Mutations in a minibinder against a Deinococcus head decoration protein

The starting design, a 70-residue minibinder, sat with its strands and its second helix against the head decoration protein of Deinococcus sp. RL. All structures and binding outcomes described here were predictions, with no experimental measurement behind them.

Target sequence, possibly one domain of the protein: MDHHGSGVIVNFAAFTDASYGTAGSRVIPAGTVGELDATSGQFVPHTTGRPLLLVTDAVEGSRVAALSGYGAYTGGNVYADLLPAATQAKAAALAPHFYLQTYADVRGAS

Starting design: SRRSRRRRIIVIFRPPSSPAARRSGRVRYTVDIIDAARGRRVTIEVPNASSMREVNRAVPRVIDRLEAED

Modelled complex:
């Protein structure tokens, strides 16, 4: 299984780092790693749970954010060096669930 | 200003389907190539991939095209 069966609803308030923007207008970048909060079922920053990777940018205030949610990967192949820096810092958590490749190696193969 | 803003490309792909699909010679990889700077997603299919090497060869050309767009 390499993707969440239904979309995830993002808890934008949980993404407090300034790089996401300000309340009301946050953007959570594609490739951000999170988990589903055990209580709300919403997508929050990753700590200790099953890691998920957002398929696309999640935009606070959008109809998608409020109604249908966003796709998220639960597994598969990913070029780790192309992911957001915050996600790259979580490589150890990703490794049991994703097959991590290095895009720089792909470009440099001869 | 925005002219020098780096592009951010994210690539996520699914492994090949079931063993039966591989036996048929129709091994398909679905690759999502996300150009976050433009808010675009390009999904490609690699229909005759016999290995990850073939999928990996297809991706740089698409990324180069996306990065060349203004």
């Amino acid at each position: 299984m390499d993707h969440h069966g239904s979309g995830v609803i993002v808890n934008f308030a949980a993404f407090t780092d300034a790089s996401y923007g300000t309340a009301g207008s946050r953007v959570i970048p594609a490739g951000t790693v999170g988990e589903l909060d055990a209580t709300s079922g919403q997508f929050v920053p990753h700590t200790t749970g099953r890691p998920l990777l957002l398929v696309t940018d999640a935009v606070e205030g959008s109809r998608v954010a409020a109604l249908s949610g966003y796709g998220a990967y639960t597994g598969g192949n990913v070029y780790a060096d192309l992911l957001p820096a915050a996600t790259q810092a979580k490589a150890a958590a990703l490794a049991p669930h994703f097959y991590l490749q290095t895009y720089a190696d792909v470009r440099g193969a001869s | 200003s925005r002219r020098s803003r780096r592009r951010r490309i994210i690539v996520i792909f699914r492994p090949p389907s079931s063993p039966a699909a591989r036996r048929s010679g129709r091994v398909r990889y679905t690759v999502d190539i996300i150009d976050a700077a433009r808010g675009r997603r390009v999904t490609i299919e690699v229909p005759n991939a016999s290995s990850m090497r073939e999928v990996n060869r297809a991706v740089p050309r698409v990324i180069d095209r996306l990065e060349a767009e203004d």

On the binder's first strand, Phe13 made a backbone hydrogen bond with target Asn77, while Ile10, Val11 and Ile12 covered target Ala30, Tyr79 and Tyr73, respectively. On the neighbouring strands, Asp32 hydrogen-bonded to target Tyr73, and Ile34 and Arg41 lay against target Val55. The helix met target Tyr79, Tyr103, Val106 and Arg107. Salt bridges joined binder Arg8 to target Asp57 and binder Asp64 to target Arg107. Each variant was made by mutating the best binder so far, the incumbent.

Pro60→Asp replaced a helix residue that rested on target Tyr103 and Arg107 and hydrogen-bonded to the latter through its backbone. The variant ranked worse, and no reliable pose was found. Despite the nearby arginine, a charged side chain probably suited this packing site poorly.

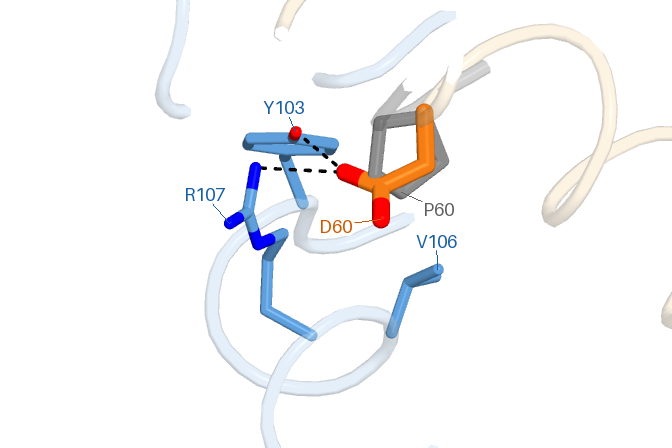
Pro60→Asp beside target Tyr103, Val106 and Arg107, with the old side chain gray, the new one orange and target residues blue. Each close-up shows one of several predicted models, with close polar atoms joined by dashes; the text counts only contacts that most of the models share.

Ile63→Met altered another helix residue lying on target Tyr103. Computed binding was essentially unchanged, and the incumbent stayed. Methionine only grazed target Tyr103 and Arg107. Binder Pro60 lost target Tyr103 while binder Ile34 gained target Tyr73, changes that may have cancelled out.

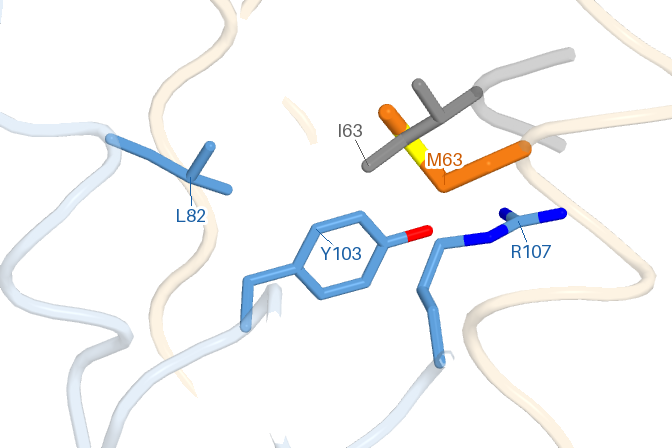
Ile63→Met with target Leu82, Tyr103 and Arg107.

Val11→Tyr enlarged a first-strand residue that touched target Tyr79 and Leu82. It ranked about the same and was not kept. The tyrosine retained only target Tyr79, so the ring apparently added little useful packing.

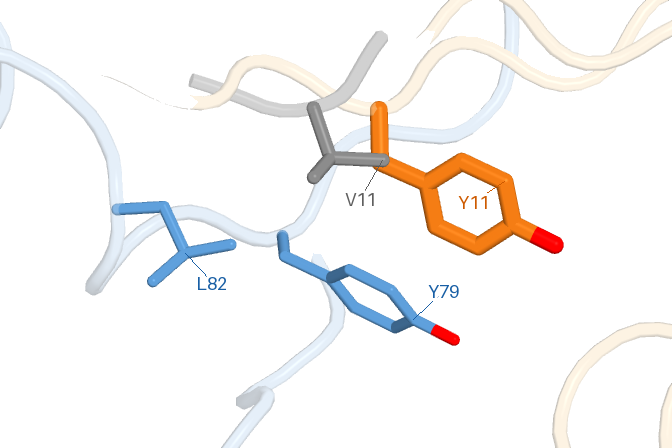
Val11→Tyr with target Tyr79 and Leu82.

Ile34→Leu and Pro60→Arg together changed the second strand's contact with target Val55 and the helix's contact with target Tyr103 and Arg107. Computed binding fell sharply, leaving no dependable pose. Repulsion between the new arginine and target Arg107 was a plausible cause, although the mutations were not separated.

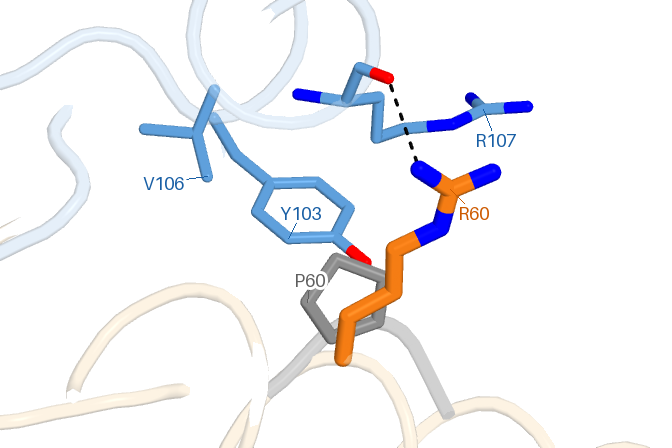
Pro60→Arg with target Tyr103, Val106 and Arg107.

Asn56→Val replaced a helix residue that hydrogen-bonded to target Tyr79 and lay against both that ring and target Val106. The variant ranked far worse and could not be placed with confidence. Valine's side chain cannot form hydrogen bonds, which suggested that the polar link mattered.

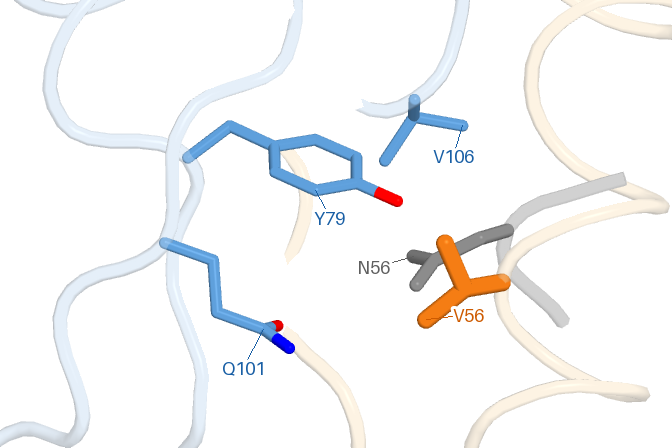
Asn56→Val with target Tyr79, Gln101 and Val106.

Val11→Ile and Asn56→Asp changed two neighbours of target Tyr79, one nonpolar and one hydrogen-bonded to it. The pair was expected to reduce affinity, and its pose was uncertain. Extra bulk on the strand or new charge on the helix might have been responsible, but neither could be singled out.

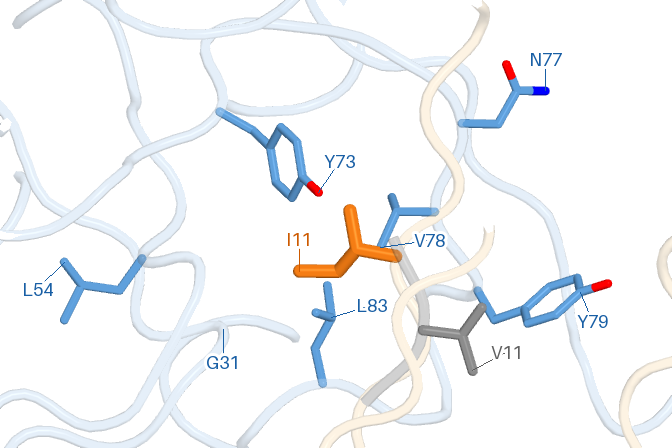
Val11→Ile, with the variant laid onto the earlier design's pose, among target residues including Tyr73, Asn77, Tyr79 and Leu83.

Phe13→Met exchanged the ring lying against target Asn77 and Tyr79 for a flexible chain. Computed binding went up, and the variant became the incumbent. Methionine preserved those contacts and the backbone hydrogen bond, and both it and binder Ile12 now reached target Val78. The slimmer side chain probably let the two strands settle more closely together.

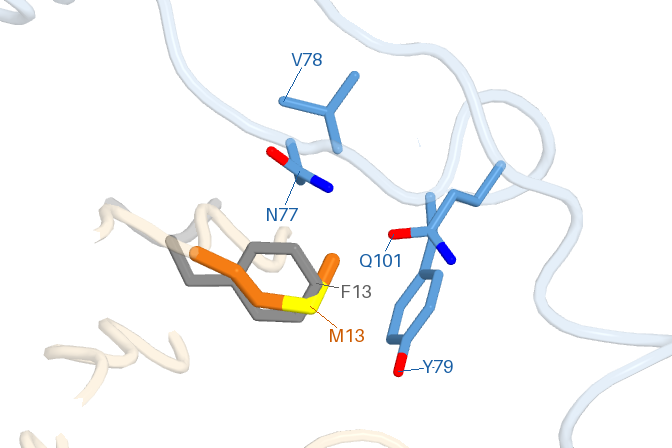
Phe13→Met with target Asn77, Val78, Tyr79 and Gln101.

On this background, Asn56→Met replaced the amide that bonded to target Tyr79 and touched target Val106. A large loss of affinity was predicted, and no credible pose emerged. As with valine, nonpolar surface seemed a poor substitute for the hydrogen bond.

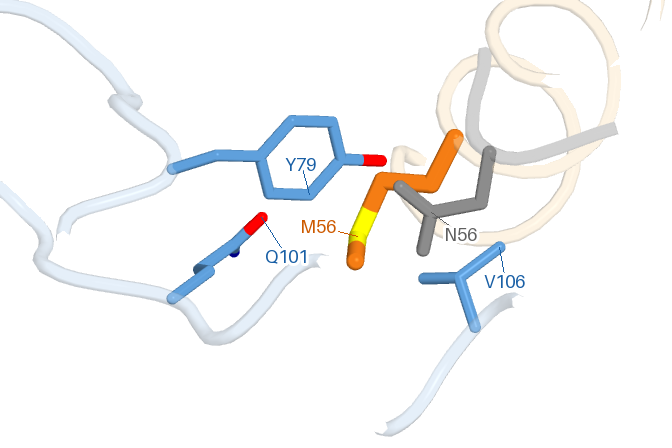
Asn56→Met with target Tyr79, Gln101 and Val106.

Ile34→Lys introduced a charge where the second strand met target Val55. It ranked worse. Lysine merely brushed target Ala30, Val55 and Tyr73, a largely nonpolar patch that presumably preferred the compact hydrocarbon of isoleucine.

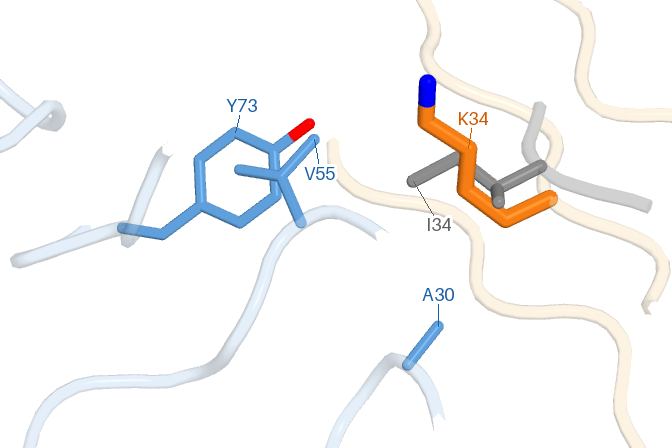
Ile34→Lys with target Ala30, Val55 and Tyr73.

Met52→Ala shortened a helix residue that leaned on target Asn77. Computed binding went down. Alanine scarcely reached target Asn77 and Gln101, and binder Met13 lost target Val78, suggesting that the long side chain had also supported the adjacent strand's packing.

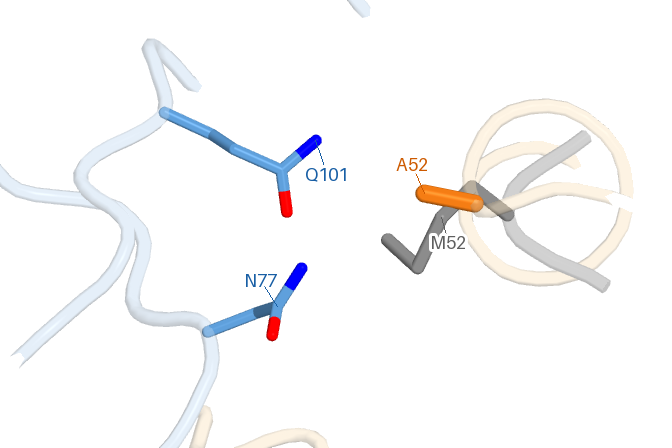
Met52→Ala with target Asn77 and Gln101.

Ile12→Ala and Arg14→Lys altered two first-strand residues touching target Tyr73, the former also touching target Val78. The variant ranked worse, and its pose shifted. Ala12 made a backbone hydrogen bond with target Asn77, Lys14 had no lasting partner, and Met13 lost target Val78. Reduced side-chain packing may have allowed the strand to slip.

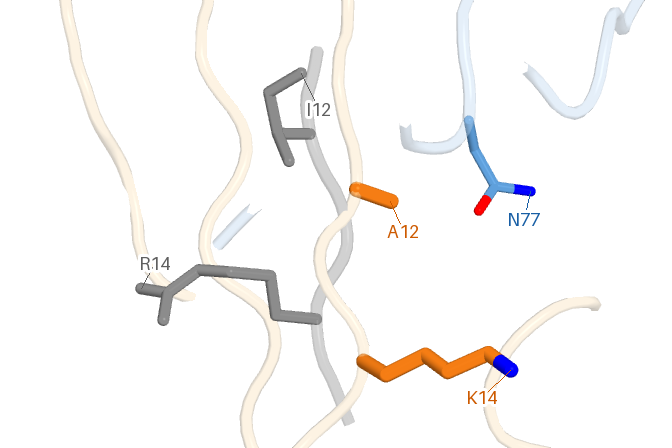
Ile12→Ala and Arg14→Lys near target Asn77, with the old binder laid onto the new pose.

Arg14→Gln and Ile63→Lys changed residues resting on target Tyr73 and Tyr103, respectively. Together they were expected to reduce affinity. Lys63 still met target Tyr103, but Gln14 held no stable contact and the binder moved. Its Arg7 engaged target Leu83 and Pro84, while Arg8 lost its salt bridge and Ile10 left target Ala30 and Leu83. The new contacts apparently did not repay those losses.

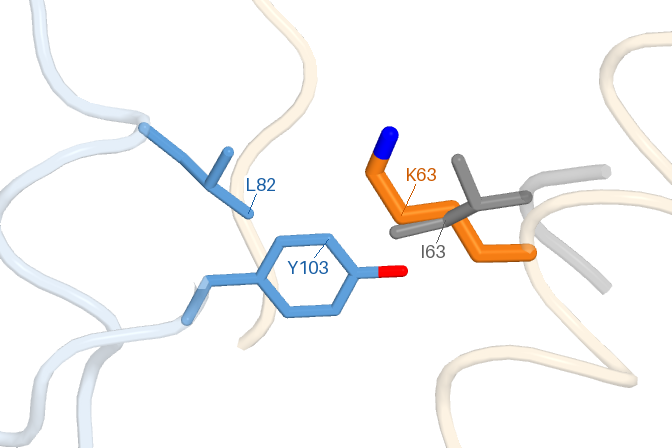
Ile63→Lys with target Leu82 and Tyr103.

Pro15→Glu affected a loop residue that by now only skimmed target Asp2. The ranking hardly moved, and proline was retained. Glutamate made equally faint contact, perhaps too little for the like charges to matter.

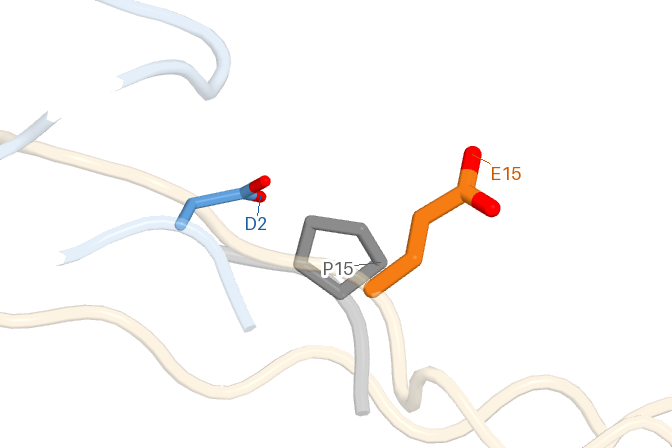
Pro15→Glu with target Asp2.

Ile12→Ala, this time alone, trimmed the side chain spanning target Tyr73 and Val78. Computed binding dropped. Alanine kept target Tyr73, but neither it nor binder Met13 reached target Val78. Nonpolar bulk here therefore appeared important even with binder Arg14 intact.

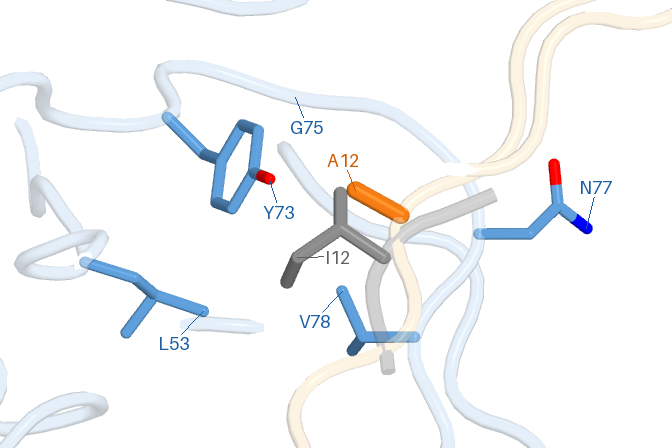
Ile12→Ala with target Leu53, Tyr73, Gly75, Asn77 and Val78.

Arg7→Ala removed a charged loop side chain that had no consistent target partner. The variant ranked better and became the incumbent, carrying Met13 with it. Alanine had no regular partner either, so the contacts did not explain the gain.

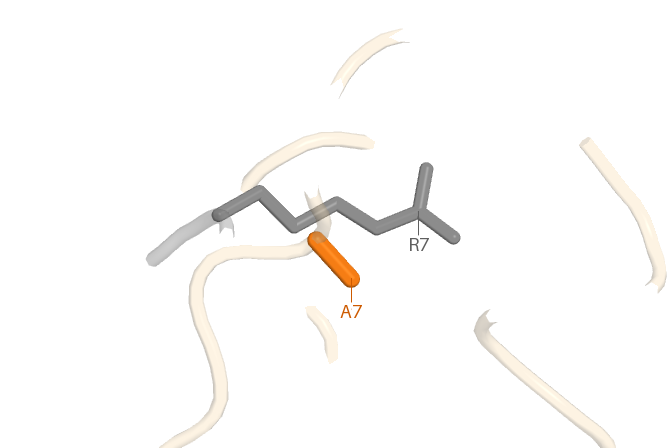
Arg7→Ala, with no target residue close enough to be drawn.

Pro15→Gln put a neutral amide at the loop's marginal contact with target Asp2. It was expected to leave affinity much as it was, and was not adopted. The contact stayed faint, consistent with a peripheral position, and binder Pro60 lost its backbone hydrogen bond to target Arg107 without evident cost.

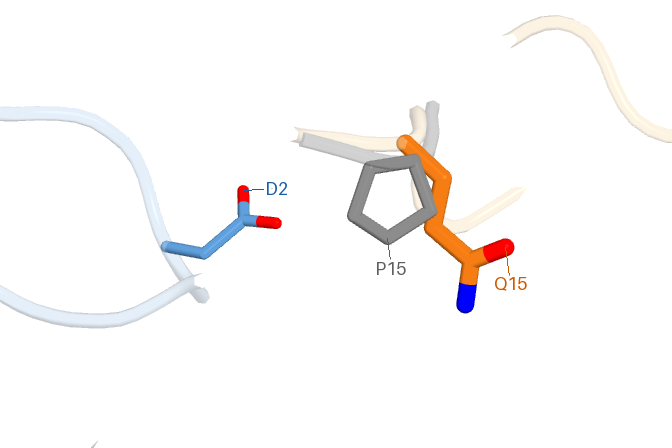
Pro15→Gln with target Asp2.

Tyr29→Trp was combined with Asn56→Asp. The second-strand tyrosine had no persistent contact, whereas the asparagine now hydrogen-bonded to target Tyr79 and Gln101 and lay against target Tyr79 and Val106. Computed binding rose, and both mutations entered the incumbent. Trp29 reached target Asn77, and Asp56 preserved the asparagine's contacts. The larger ring may have supplied extra packing while aspartate continued to accept hydrogen bonds. Neither was tested alone, however, and the same aspartate had ranked worse alongside Val11→Ile, so its value seemed to depend on context.

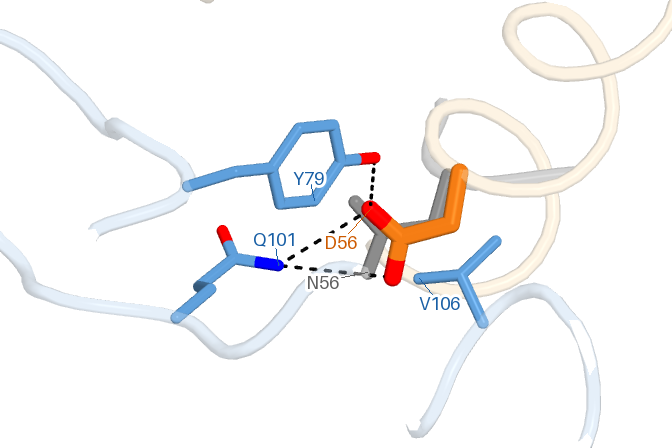
Asn56→Asp with target Tyr79, Gln101 and Val106.

Val59→Ala and Pro60→Ile changed adjacent helix residues, the first touching target Tyr79 and the second target Tyr103, Val106 and Arg107. The pair was expected to enhance affinity and was carried forward. Ala59 barely reached target Tyr79 and Ile60 rested only on target Arg107, so added contact was not the explanation. A more regular helix was one possibility, since proline interrupts helical hydrogen bonding and alanine favors helices more than valine does.

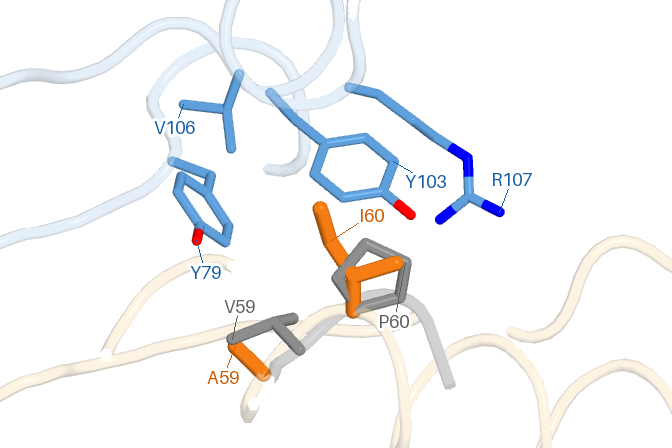
Val59→Ala and Pro60→Ile with target Tyr79, Tyr103, Val106 and Arg107.

Arg8→Tyr and Asp56→Val replaced the salt-bridge partner of target Asp57 and the hydrogen-bond partner of target Tyr79 and Gln101. The variant ranked far worse, with no trustworthy pose. This matched the earlier nonpolar mutations at position 56, although removing the salt bridge may have contributed.

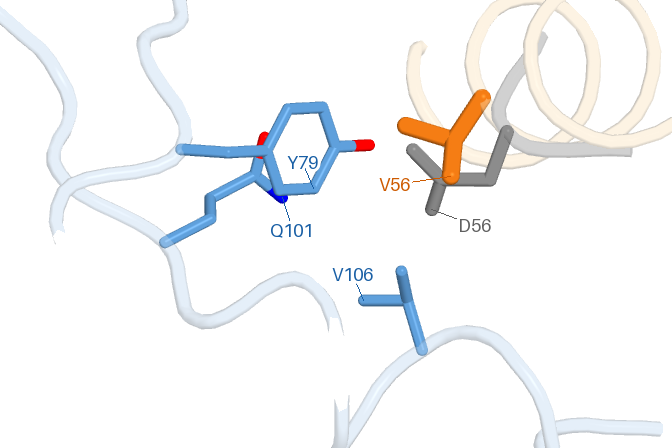
Asp56→Val with target Tyr79, Gln101 and Val106.

The best design overall thus carried Arg7→Ala, Phe13→Met, Tyr29→Trp, Asn56→Asp, Val59→Ala and Pro60→Ile. It ranked far better than the start, and its interface was predicted with confidence.

Final design: SRRSRRARIIVIMRPPSSPAARRSGRVRWTVDIIDAARGRRVTIEVPNASSMREVDRAAIRVIDRLEAED

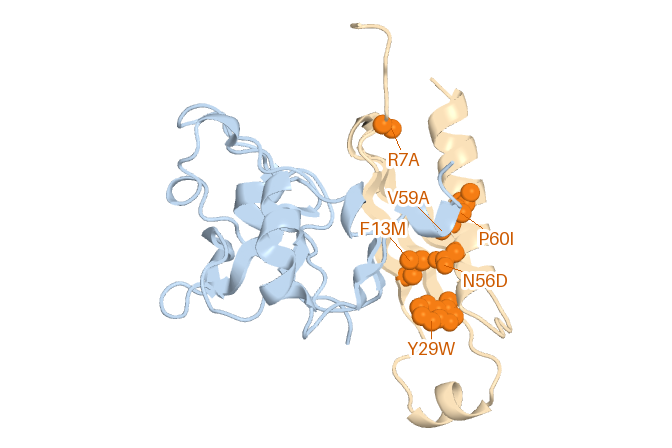
The whole final complex, with the target pale blue, the binder pale orange and side chains that differ from the start as orange spheres.

The predictions favored a binder whose first strand bonded through its backbone to target Asn77 and covered target Tyr73, Val78 and Tyr79 with nonpolar side chains, notably bulky Ile12 and flexible Met13. They also favored a long side chain at binder position 52 against target Asn77, and isoleucine over lysine at position 34 against target Val55. The clearest preference was for a small hydrogen-bonding residue, asparagine or aspartate, at position 56 facing target Tyr79 and Gln101. Binder Trp29 with Asp56, and Ala59 with Ile60, were favored as pairs, and Ala7 for no visible reason. The salt bridges from binder Arg8 and Asp64 persisted but were never tested in isolation, while position 15 tolerated change. The predictions argued against nonpolar residues at position 56, charge at position 60, and cutting position 12 or 52 back to alanine.